# An antibody Fv meets a TBC domain, swap by swap

An arginine sits in the middle of this site, its positive charge set among acidic neighbours, with a greasy patch nearby. It belongs to our target, a Rab-GAP TBC domain-containing protein from Protostomia. All structures and outcomes here are computed, not measured, and every verdict on binding comes from a predicted interface score.

Target sequence: MMGLLSNMLKTKDIDIYEHLKSQELHPQYYSFRSLTLLLSQEFSLPDVLRIWDSVFLDEQRFNFLIKICCSMILIQREAILENDFASNVKLLQNYPRIDINVVITYAVSLA

Starting antibody Fv: VH: EVQLLESGGGLVQPGGSLRLSCAASGFTFHLYIMSWVRQAPGKGLEWVSAITGILANTYYADSVKGRFTISRDNSKNTLYLQMNSLRAEDTAVYYCAKKERKIYYWGQGTLVTVSS VL: DIQMTQSPSSLSASVGDRVTITCRASQSDSNGVNWYQQKPGKAPKLLIYATSLLQSGVPSRFSGSGSGTDFTLTISSLQPEDFATYYCQQYDGGVPLTFGQGTKVEIK

Folding the sequences together gives this model.
Amino acid sequence: MMGLLSNMLKTKDIDIYEHLKSQELHPQYYSFRSLTLLLSQEFSLPDVLRIWDSVFLDEQRFNFLIKICCSMILIQREAILENDFASNVKLLQNYPRIDINVVITYAVSLA
Amino acid sequence: EVQLLESGGGLVQPGGSLRLSCAASGFTFHLYIMSWVRQAPGKGLEWVSAITGILANTYYADSVKGRFTISRDNSKNTLYLQMNSLRAEDTAVYYCAKKERKIYYWGQGTLVTVSS
Amino acid sequence: DIQMTQSPSSLSASVGDRVTITCRASQSDSNGVNWYQQKPGKAPKLLIYATSLLQSGVPSRFSGSGSGTDFTLTISSLQPEDFATYYCQQYDGGVPLTFGQGTKVEIK
Repeated sequence: MMGLLSNMLKTKDIDIYEHLKSQELHPQYYSFRSLTLLLSQEFSLPDVLRIWDSVFLDEQRFNFLIKICCSMILIQREAILENDFASNVKLLQNYPRIDINVVITYAVSLA
Repeated sequence: EVQLLESGGGLVQPGGSLRLSCAASGFTFHLYIMSWVRQAPGKGLEWVSAITGILANTYYADSVKGRFTISRDNSKNTLYLQMNSLRAEDTAVYYCAKKERKIYYWGQGTLVTVSS
Repeated sequence: DIQMTQSPSSLSASVGDRVTITCRASQSDSNGVNWYQQKPGKAPKLLIYATSLLQSGVPSRFSGSGSGTDFTLTISSLQPEDFATYYCQQYDGGVPLTFGQGTKVEIK
């Protein structure tokens, strides 16, 4: 899990990978919580919890989850690259409101 | 290394249209904010338009709003500027610029001349 | 929108002179200021970014300083290749908004 997101960021955007690494910020610690909150705009909390159970048992769904997390991070790349550690923690903990379909569409484009 | 190559400039009559292109290479194009900046003969630099990377949000200087449209084709690594209803004051060299954090990388520019 | 005002509009100087160009922003911005050099027929060349940081390959005679709304570019000992027009730029948000009007540095 942790290595997959970090490795995808390195492959897709070396600059954001190195910036987060220099801050010792581990985006995986914040991404699932932020994604859970984003999904709760569309689904009930019990349904979101069932989605998580299914994702962790299915390698393909889990790999797509990693793409969604990468999408969420890259969408914020301009802010992340300009922010210090504390601002980036706040940004990732309080992910800005966005249409989830925009996040998913970009995630699908990530190979 | 970053390379930006503008094209599509030329001579056009007032009220006419032109489409500028900027071919980009040496970086992951869809991640970066791209801009057009122009310079009229003997004048300073004037920002014209910008488009963000992933979300493709667009921004325009007041002098060009409603007449110019910025766009990008991320599959072709190409930035565009559609210029309609051209006026004499739009005569300038148009530069394509890539924003990297707080700095900009520039192309060599393409000349647009709007004259009768 | 942030407006950038440079002063002077032009100046004449001799090789070896210390040259100071100022740039004033209409609003304070935490992002800093970039300085560009432009020679006739050429694209602008970045000299200084983030107010005071020297771009790779730029001679150490160029320096930048300032904060808030007031920024300065200094050339400590003017060289023949430094006769050009200089622009400041203060970025606001995620896009460039304005450049200063330019300062032309001419041979005396």

Numbering runs sequentially along each chain, and binder residues are labelled heavy or light. The arginine is target Arg77, flanked by Asp13, Asp15, Glu78 and Glu82, while target Leu74, Ile75 and Tyr106 form the greasy patch. Each round modifies the running best, initially the starting design, and is compared with it.

## Heavy CDR-H1 and the surrounding loops

Q: What does heavy Leu31→Ile / Tyr32→Phe do in CDR-H1?

A: The variant is far inferior by the score. Heavy Leu31 rests against target Asp13 and Arg77, its backbone hydrogen-bonding to the arginine, while heavy Tyr32 leans on Arg77 and hydrogen-bonds to target Asp15. The variant has no reliable placement. Isoleucine's earlier branching or phenylalanine's missing hydroxyl could be responsible.

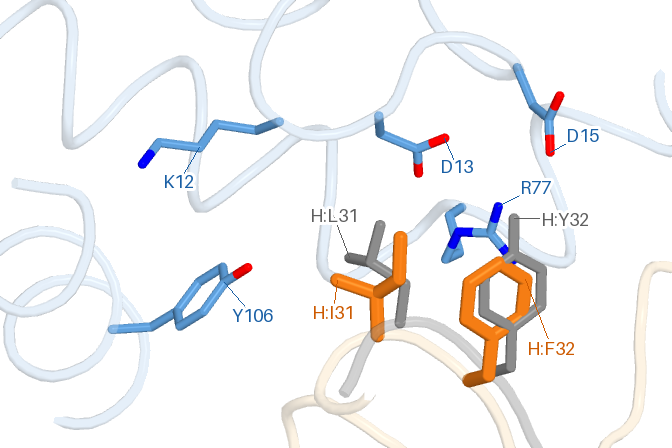
Heavy Leu31→Ile / Tyr32→Phe near target Asp13, Asp15 and Arg77, with old side chains gray, new ones orange and target residues blue. Dashes in these pictures mark polar contacts in a single prediction; the description keeps to bonds found in a majority of the models.

Q: How does heavy Lys102→Gly fare in CDR-H3?

A: By the score, it is far inferior. The lysine has no consistent target contact, yet without it the complex cannot be modelled confidently. Contacts don't explain this, but glycine may make the loop too flexible.

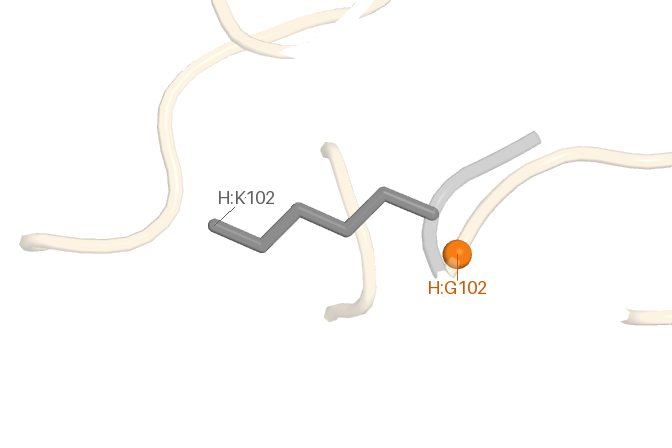
Heavy Lys102→Gly, with no target residue close enough to draw.

Q: What about light Gly32→Pro in CDR-L1?

A: The score is about level, and the running best stays. Neither residue holds a contact with the target, which may be why a stiffer backbone matters little here.

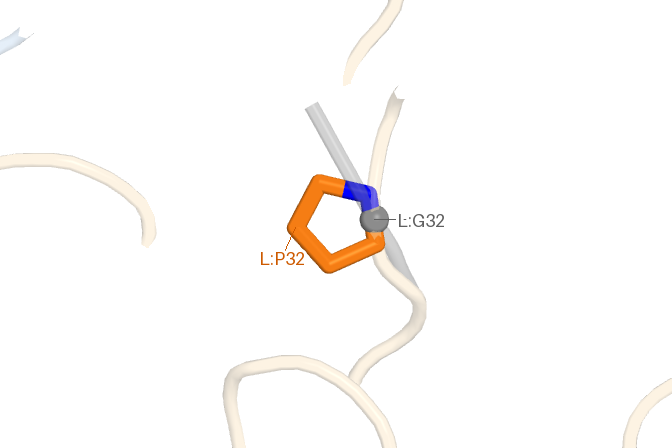
Light Gly32→Pro, with no target residue within drawing range.

Q: What comes of heavy Leu31→Ile / light Tyr91→Arg?

A: This pair scores as far inferior. Light Tyr91, in CDR-L3, touches and hydrogen-bonds to target Glu82, and heavy Leu31 sits against target Arg77. Arginine could in principle pair with the glutamate, but no dependable pose emerges, and neither swap can be singled out.

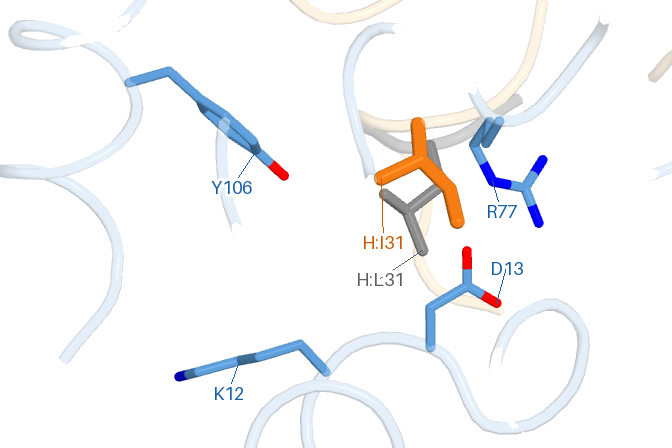
Heavy Leu31→Ile near target Asp13 and Arg77, with the variant laid onto the earlier design's pose.

Q: How does heavy Ile103→Arg turn out in CDR-H3?

A: It is superior by the score and becomes the running best. Neither side chain contacts the target steadily, but nearby heavy Arg101 gains a hydrogen bond to target His19. The effect looks indirect, perhaps through loop shape or added positive charge near an acidic surface.

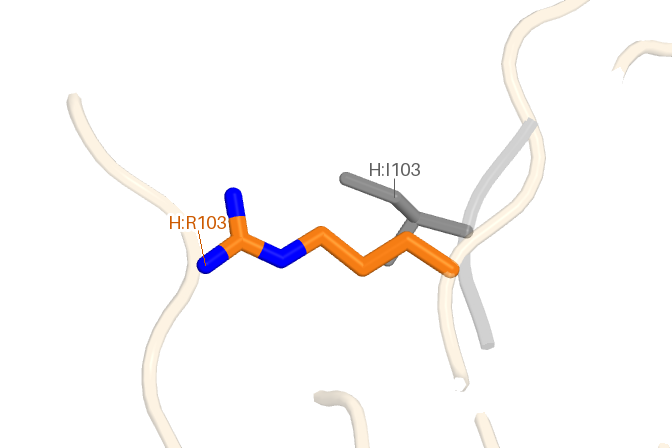
Heavy Ile103→Arg, with no target residue near enough to show.

Q: With heavy Arg103 in place, what does heavy Leu31→Ala / light Asn31→Arg bring?

A: The score rates it far inferior. Alanine removes most of the side chain that meets target Asp13 and Arg77, and arginine adds bulk in CDR-L1 where asparagine only grazes target Glu82. Either change might account for the uncertain pose.

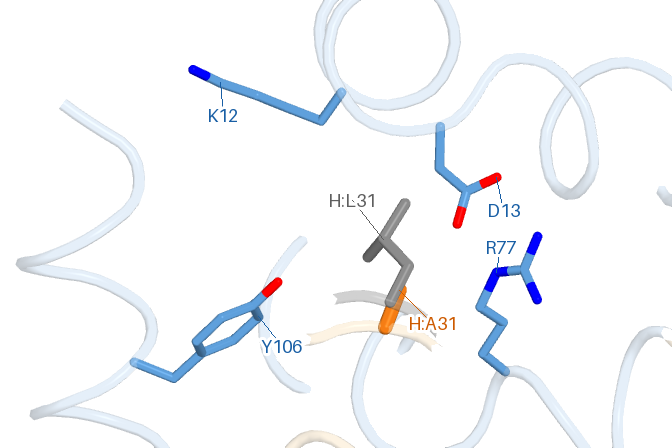
Heavy Leu31→Ala near target Asp13 and Arg77.

## Heavy CDR-H2 and CDR-H3

Q: What happens with heavy Ile54→Leu / Arg101→Asn?

A: The result is far inferior by the score. Heavy Ile54, in CDR-H2, nestles against target Leu74, Ile75 and Tyr106, while heavy Arg101 reaches target His19 and Leu81. The variant finds no convincing placement. Leucine keeps the greasiness but changes the shape, and asparagine loses both length and charge, so either could matter.

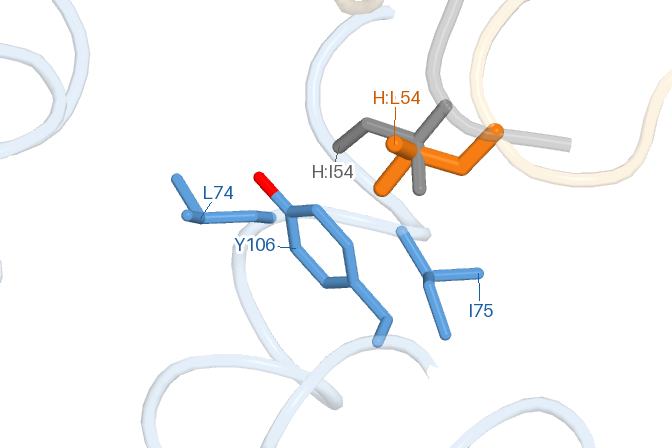
Heavy Ile54→Leu beside target Leu74, Ile75 and Tyr106.

Q: And heavy Arg101→His / Lys102→Asn?

A: On the score, this is far inferior. Heavy Arg101 hydrogen-bonds to target His19, and heavy Lys102 now brushes target Glu82. With both shortened, the pose is unreliable, possibly because the loop gives up reach and positive charge.

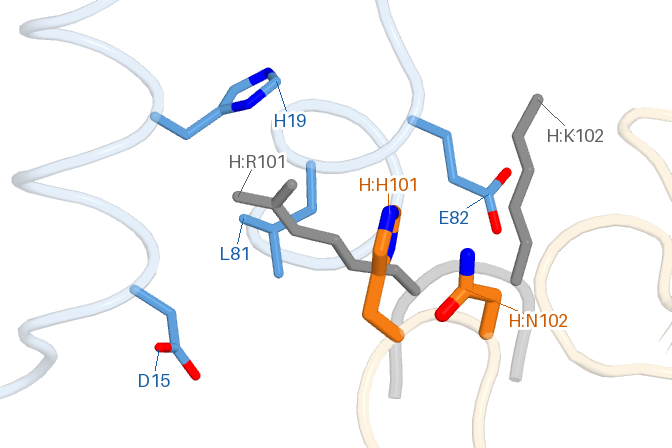
Heavy Arg101→His / Lys102→Asn with target Asp15, His19, Leu81 and Glu82.

Q: What does heavy Lys102→Gly do now that heavy Arg103 is its neighbour?

A: It again proves far inferior by the score. The faint touch on target Glu82 disappears, along with three links elsewhere: the hydrogen bonds from heavy Tyr32 to target Asp15 and heavy Arg101 to target His19, and heavy Lys99's salt bridge to Glu82. Such widespread losses suggest that the lysine helps organize the interface.

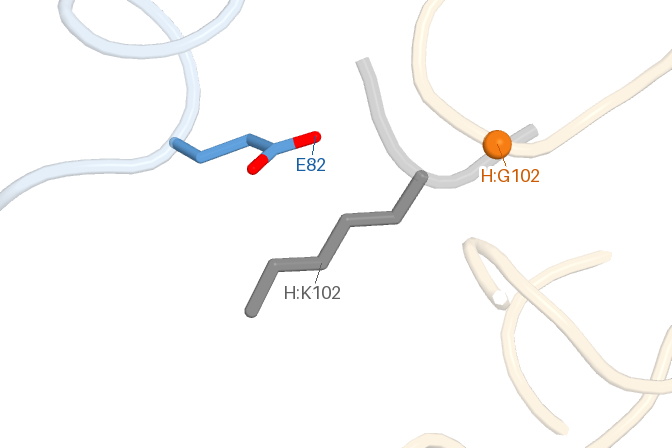
Heavy Lys102→Gly near target Glu82.

Q: Where does heavy Ile54→Thr / Leu55→Phe lead?

A: To a design that is far inferior by the score. Heavy Ile54 covers the greasy patch, and heavy Leu55 meets target Ile75 and Ile98. No trustworthy pose remains. Threonine may be too small and polar for this surface, or phenylalanine too bulky.

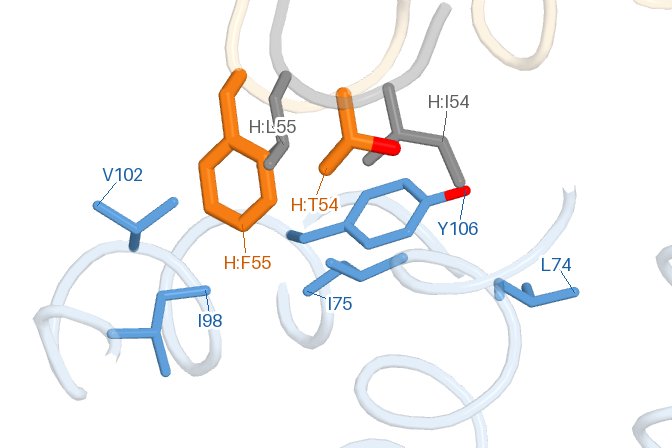
Heavy Ile54→Thr / Leu55→Phe with target Leu74, Ile75, Ile98, Val102 and Tyr106.

## Around target Arg77 and Glu78

Q: What is the effect of heavy Ile33→Val in CDR-H1?

A: The score is essentially unchanged, so isoleucine stays. Valine lies against target Glu78 as isoleucine does, suggesting that the extra carbon adds little. Heavy Arg101 loses its hydrogen bond to target His19 at no evident cost.

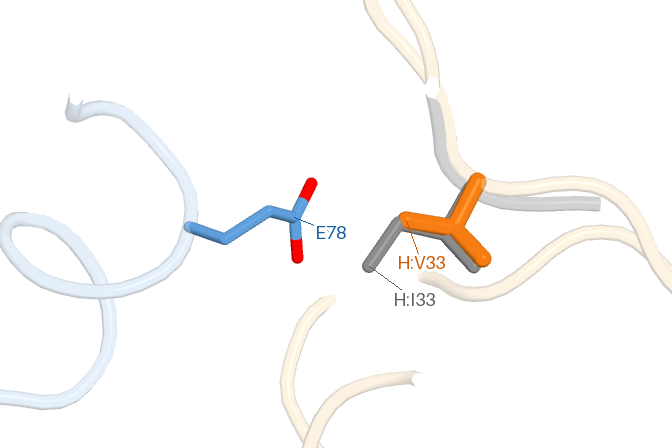
Heavy Ile33→Val beside target Glu78.

Q: How about heavy Tyr32→Thr?

A: This lone swap is far inferior by the score. Tyrosine contacts both target Asp15 and Arg77, whereas the threonine variant cannot be placed with confidence. Threonine keeps a hydroxyl but probably lacks the reach and flat face to serve both partners.

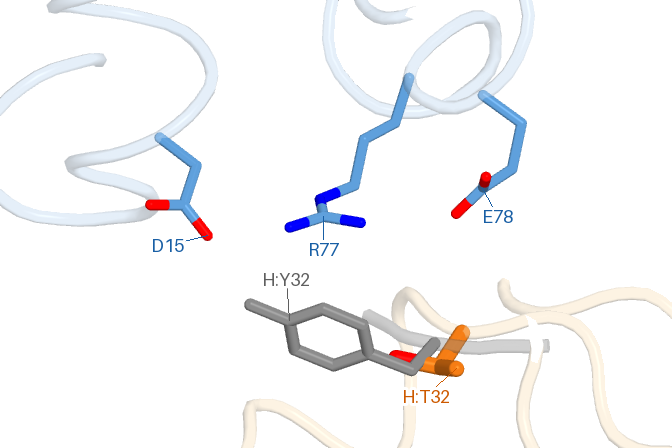
Heavy Tyr32→Thr near target Asp15, Arg77 and Glu78.

Q: What follows from heavy Ile33→Val / Ile54→Thr?

A: The score marks the pair as far inferior. The original residues meet target Glu78 and the greasy patch respectively, and the variant's pose is uncertain. Because valine alone is tolerated, suspicion falls on threonine, a polar replacement facing a nonpolar surface.

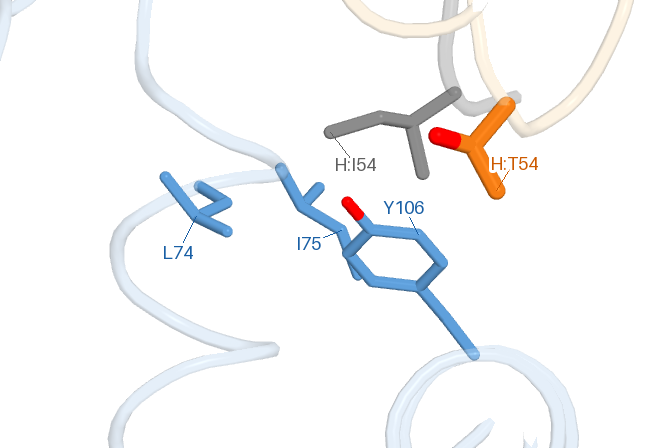
Heavy Ile54→Thr near target Leu74, Ile75 and Tyr106, with the variant laid onto the earlier design's pose.

Q: How does heavy Leu31→Arg / light Gly93→Gln compare?

A: It ranks as far inferior by the score. Light Gly93, in CDR-L3, has no lasting target contact, while heavy Leu31 touches target Asp13 and Arg77. No firm pose results. The new arginine might be repelled by Arg77, though losing the glycine could also distort its loop.

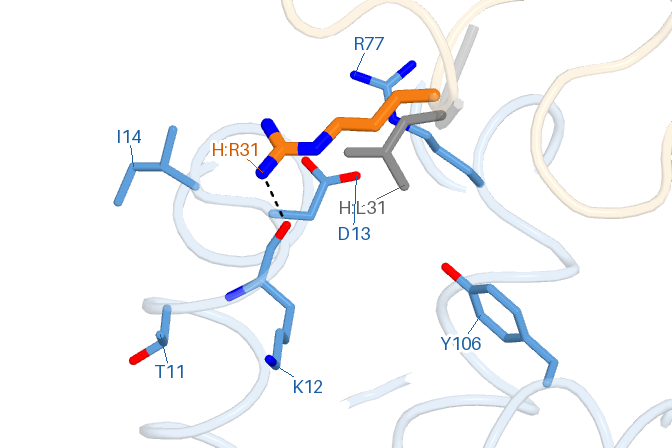
Heavy Leu31→Arg near target Lys12, Asp13 and Arg77.

Q: What does heavy Tyr32→Leu give?

A: A design far inferior by the score. Leucine only skims target Arg77 and Glu78 and cannot make tyrosine's hydrogen bond to target Asp15. Heavy Leu31 also loses its backbone bond to Arg77. Together with the threonine result, this suggests that the ring helps seat the loop.

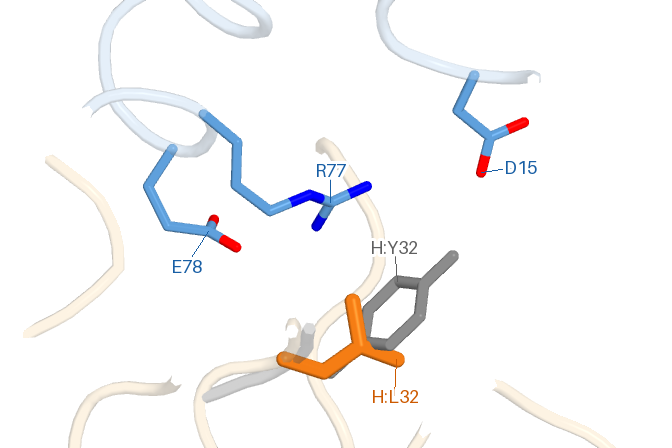
Heavy Tyr32→Leu near target Asp15, Arg77 and Glu78.

Q: What happens with heavy Ile33→Thr / light Asp29→Thr?

A: By the score this pair is superior, and it becomes the running best. Where isoleucine simply touches target Glu78, heavy Thr33 hydrogen-bonds to it through both side chain and backbone. Light position 29, in CDR-L1, has no steady contact either way, and heavy Arg101's bond to target His19 is lost. A hydroxyl suits a carboxylate, making heavy Thr33 the likelier contributor, but neither swap is tested alone.

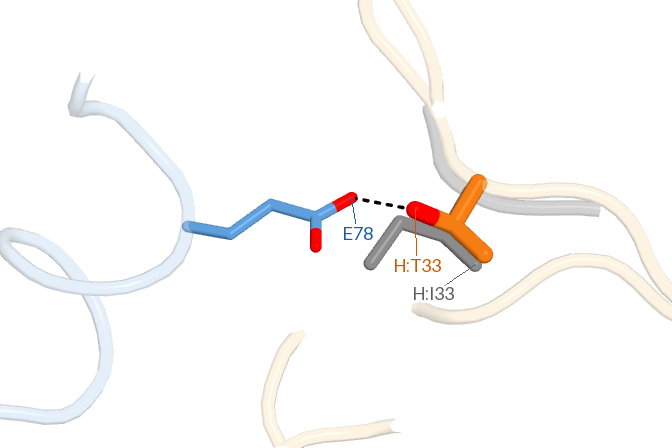
Heavy Ile33→Thr beside target Glu78.

## What this target wants

The overall best carries heavy Ile33→Thr / Ile103→Arg / light Asp29→Thr. It is superior to the start by the score, and its predicted interface is moderately confident.

Final design: VH: EVQLLESGGGLVQPGGSLRLSCAASGFTFHLYTMSWVRQAPGKGLEWVSAITGILANTYYADSVKGRFTISRDNSKNTLYLQMNSLRAEDTAVYYCAKKERKRYYWGQGTLVTVSS VL: DIQMTQSPSSLSASVGDRVTITCRASQSTSNGVNWYQQKPGKAPKLLIYATSLLQSGVPSRFSGSGSGTDFTLTISSLQPEDFATYYCQQYDGGVPLTFGQGTKVEIK

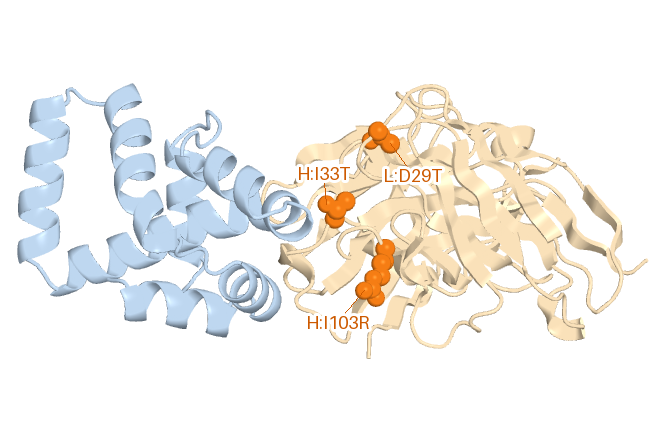
The final complex, with the target pale blue, the binder pale orange and side chains that differ from the start as orange spheres.

Around target Arg77, the predictions favor keeping heavy Leu31 and Tyr32, although the leucine is only ever changed alongside another residue. Tyrosine retains its Arg77 contact in the final model but not its Asp15 bond, again pointing to the ring. Target Glu78 appears to suit a small hydrogen-bond donor at heavy position 33.

On the greasy patch, the models favor nonpolar heavy Ile54 and Leu55, with heavy His30 hydrogen-bonding to target Tyr106. Toward the glutamates, they favor a positively charged CDR-H3: heavy Lys99 bridges target Glu78 and Glu82, heavy Arg101 meets target Leu81, and heavy Lys102 joins light Tyr91 against Glu82. Heavy Arg103 seems to help indirectly.

The predictions argue against glycine at heavy 102, smaller nonaromatic residues at heavy 32 and, less directly, threonine at heavy 54. Heavy Glu100 still sits near the like-charged target Asp15, a possible repulsion that remains untested.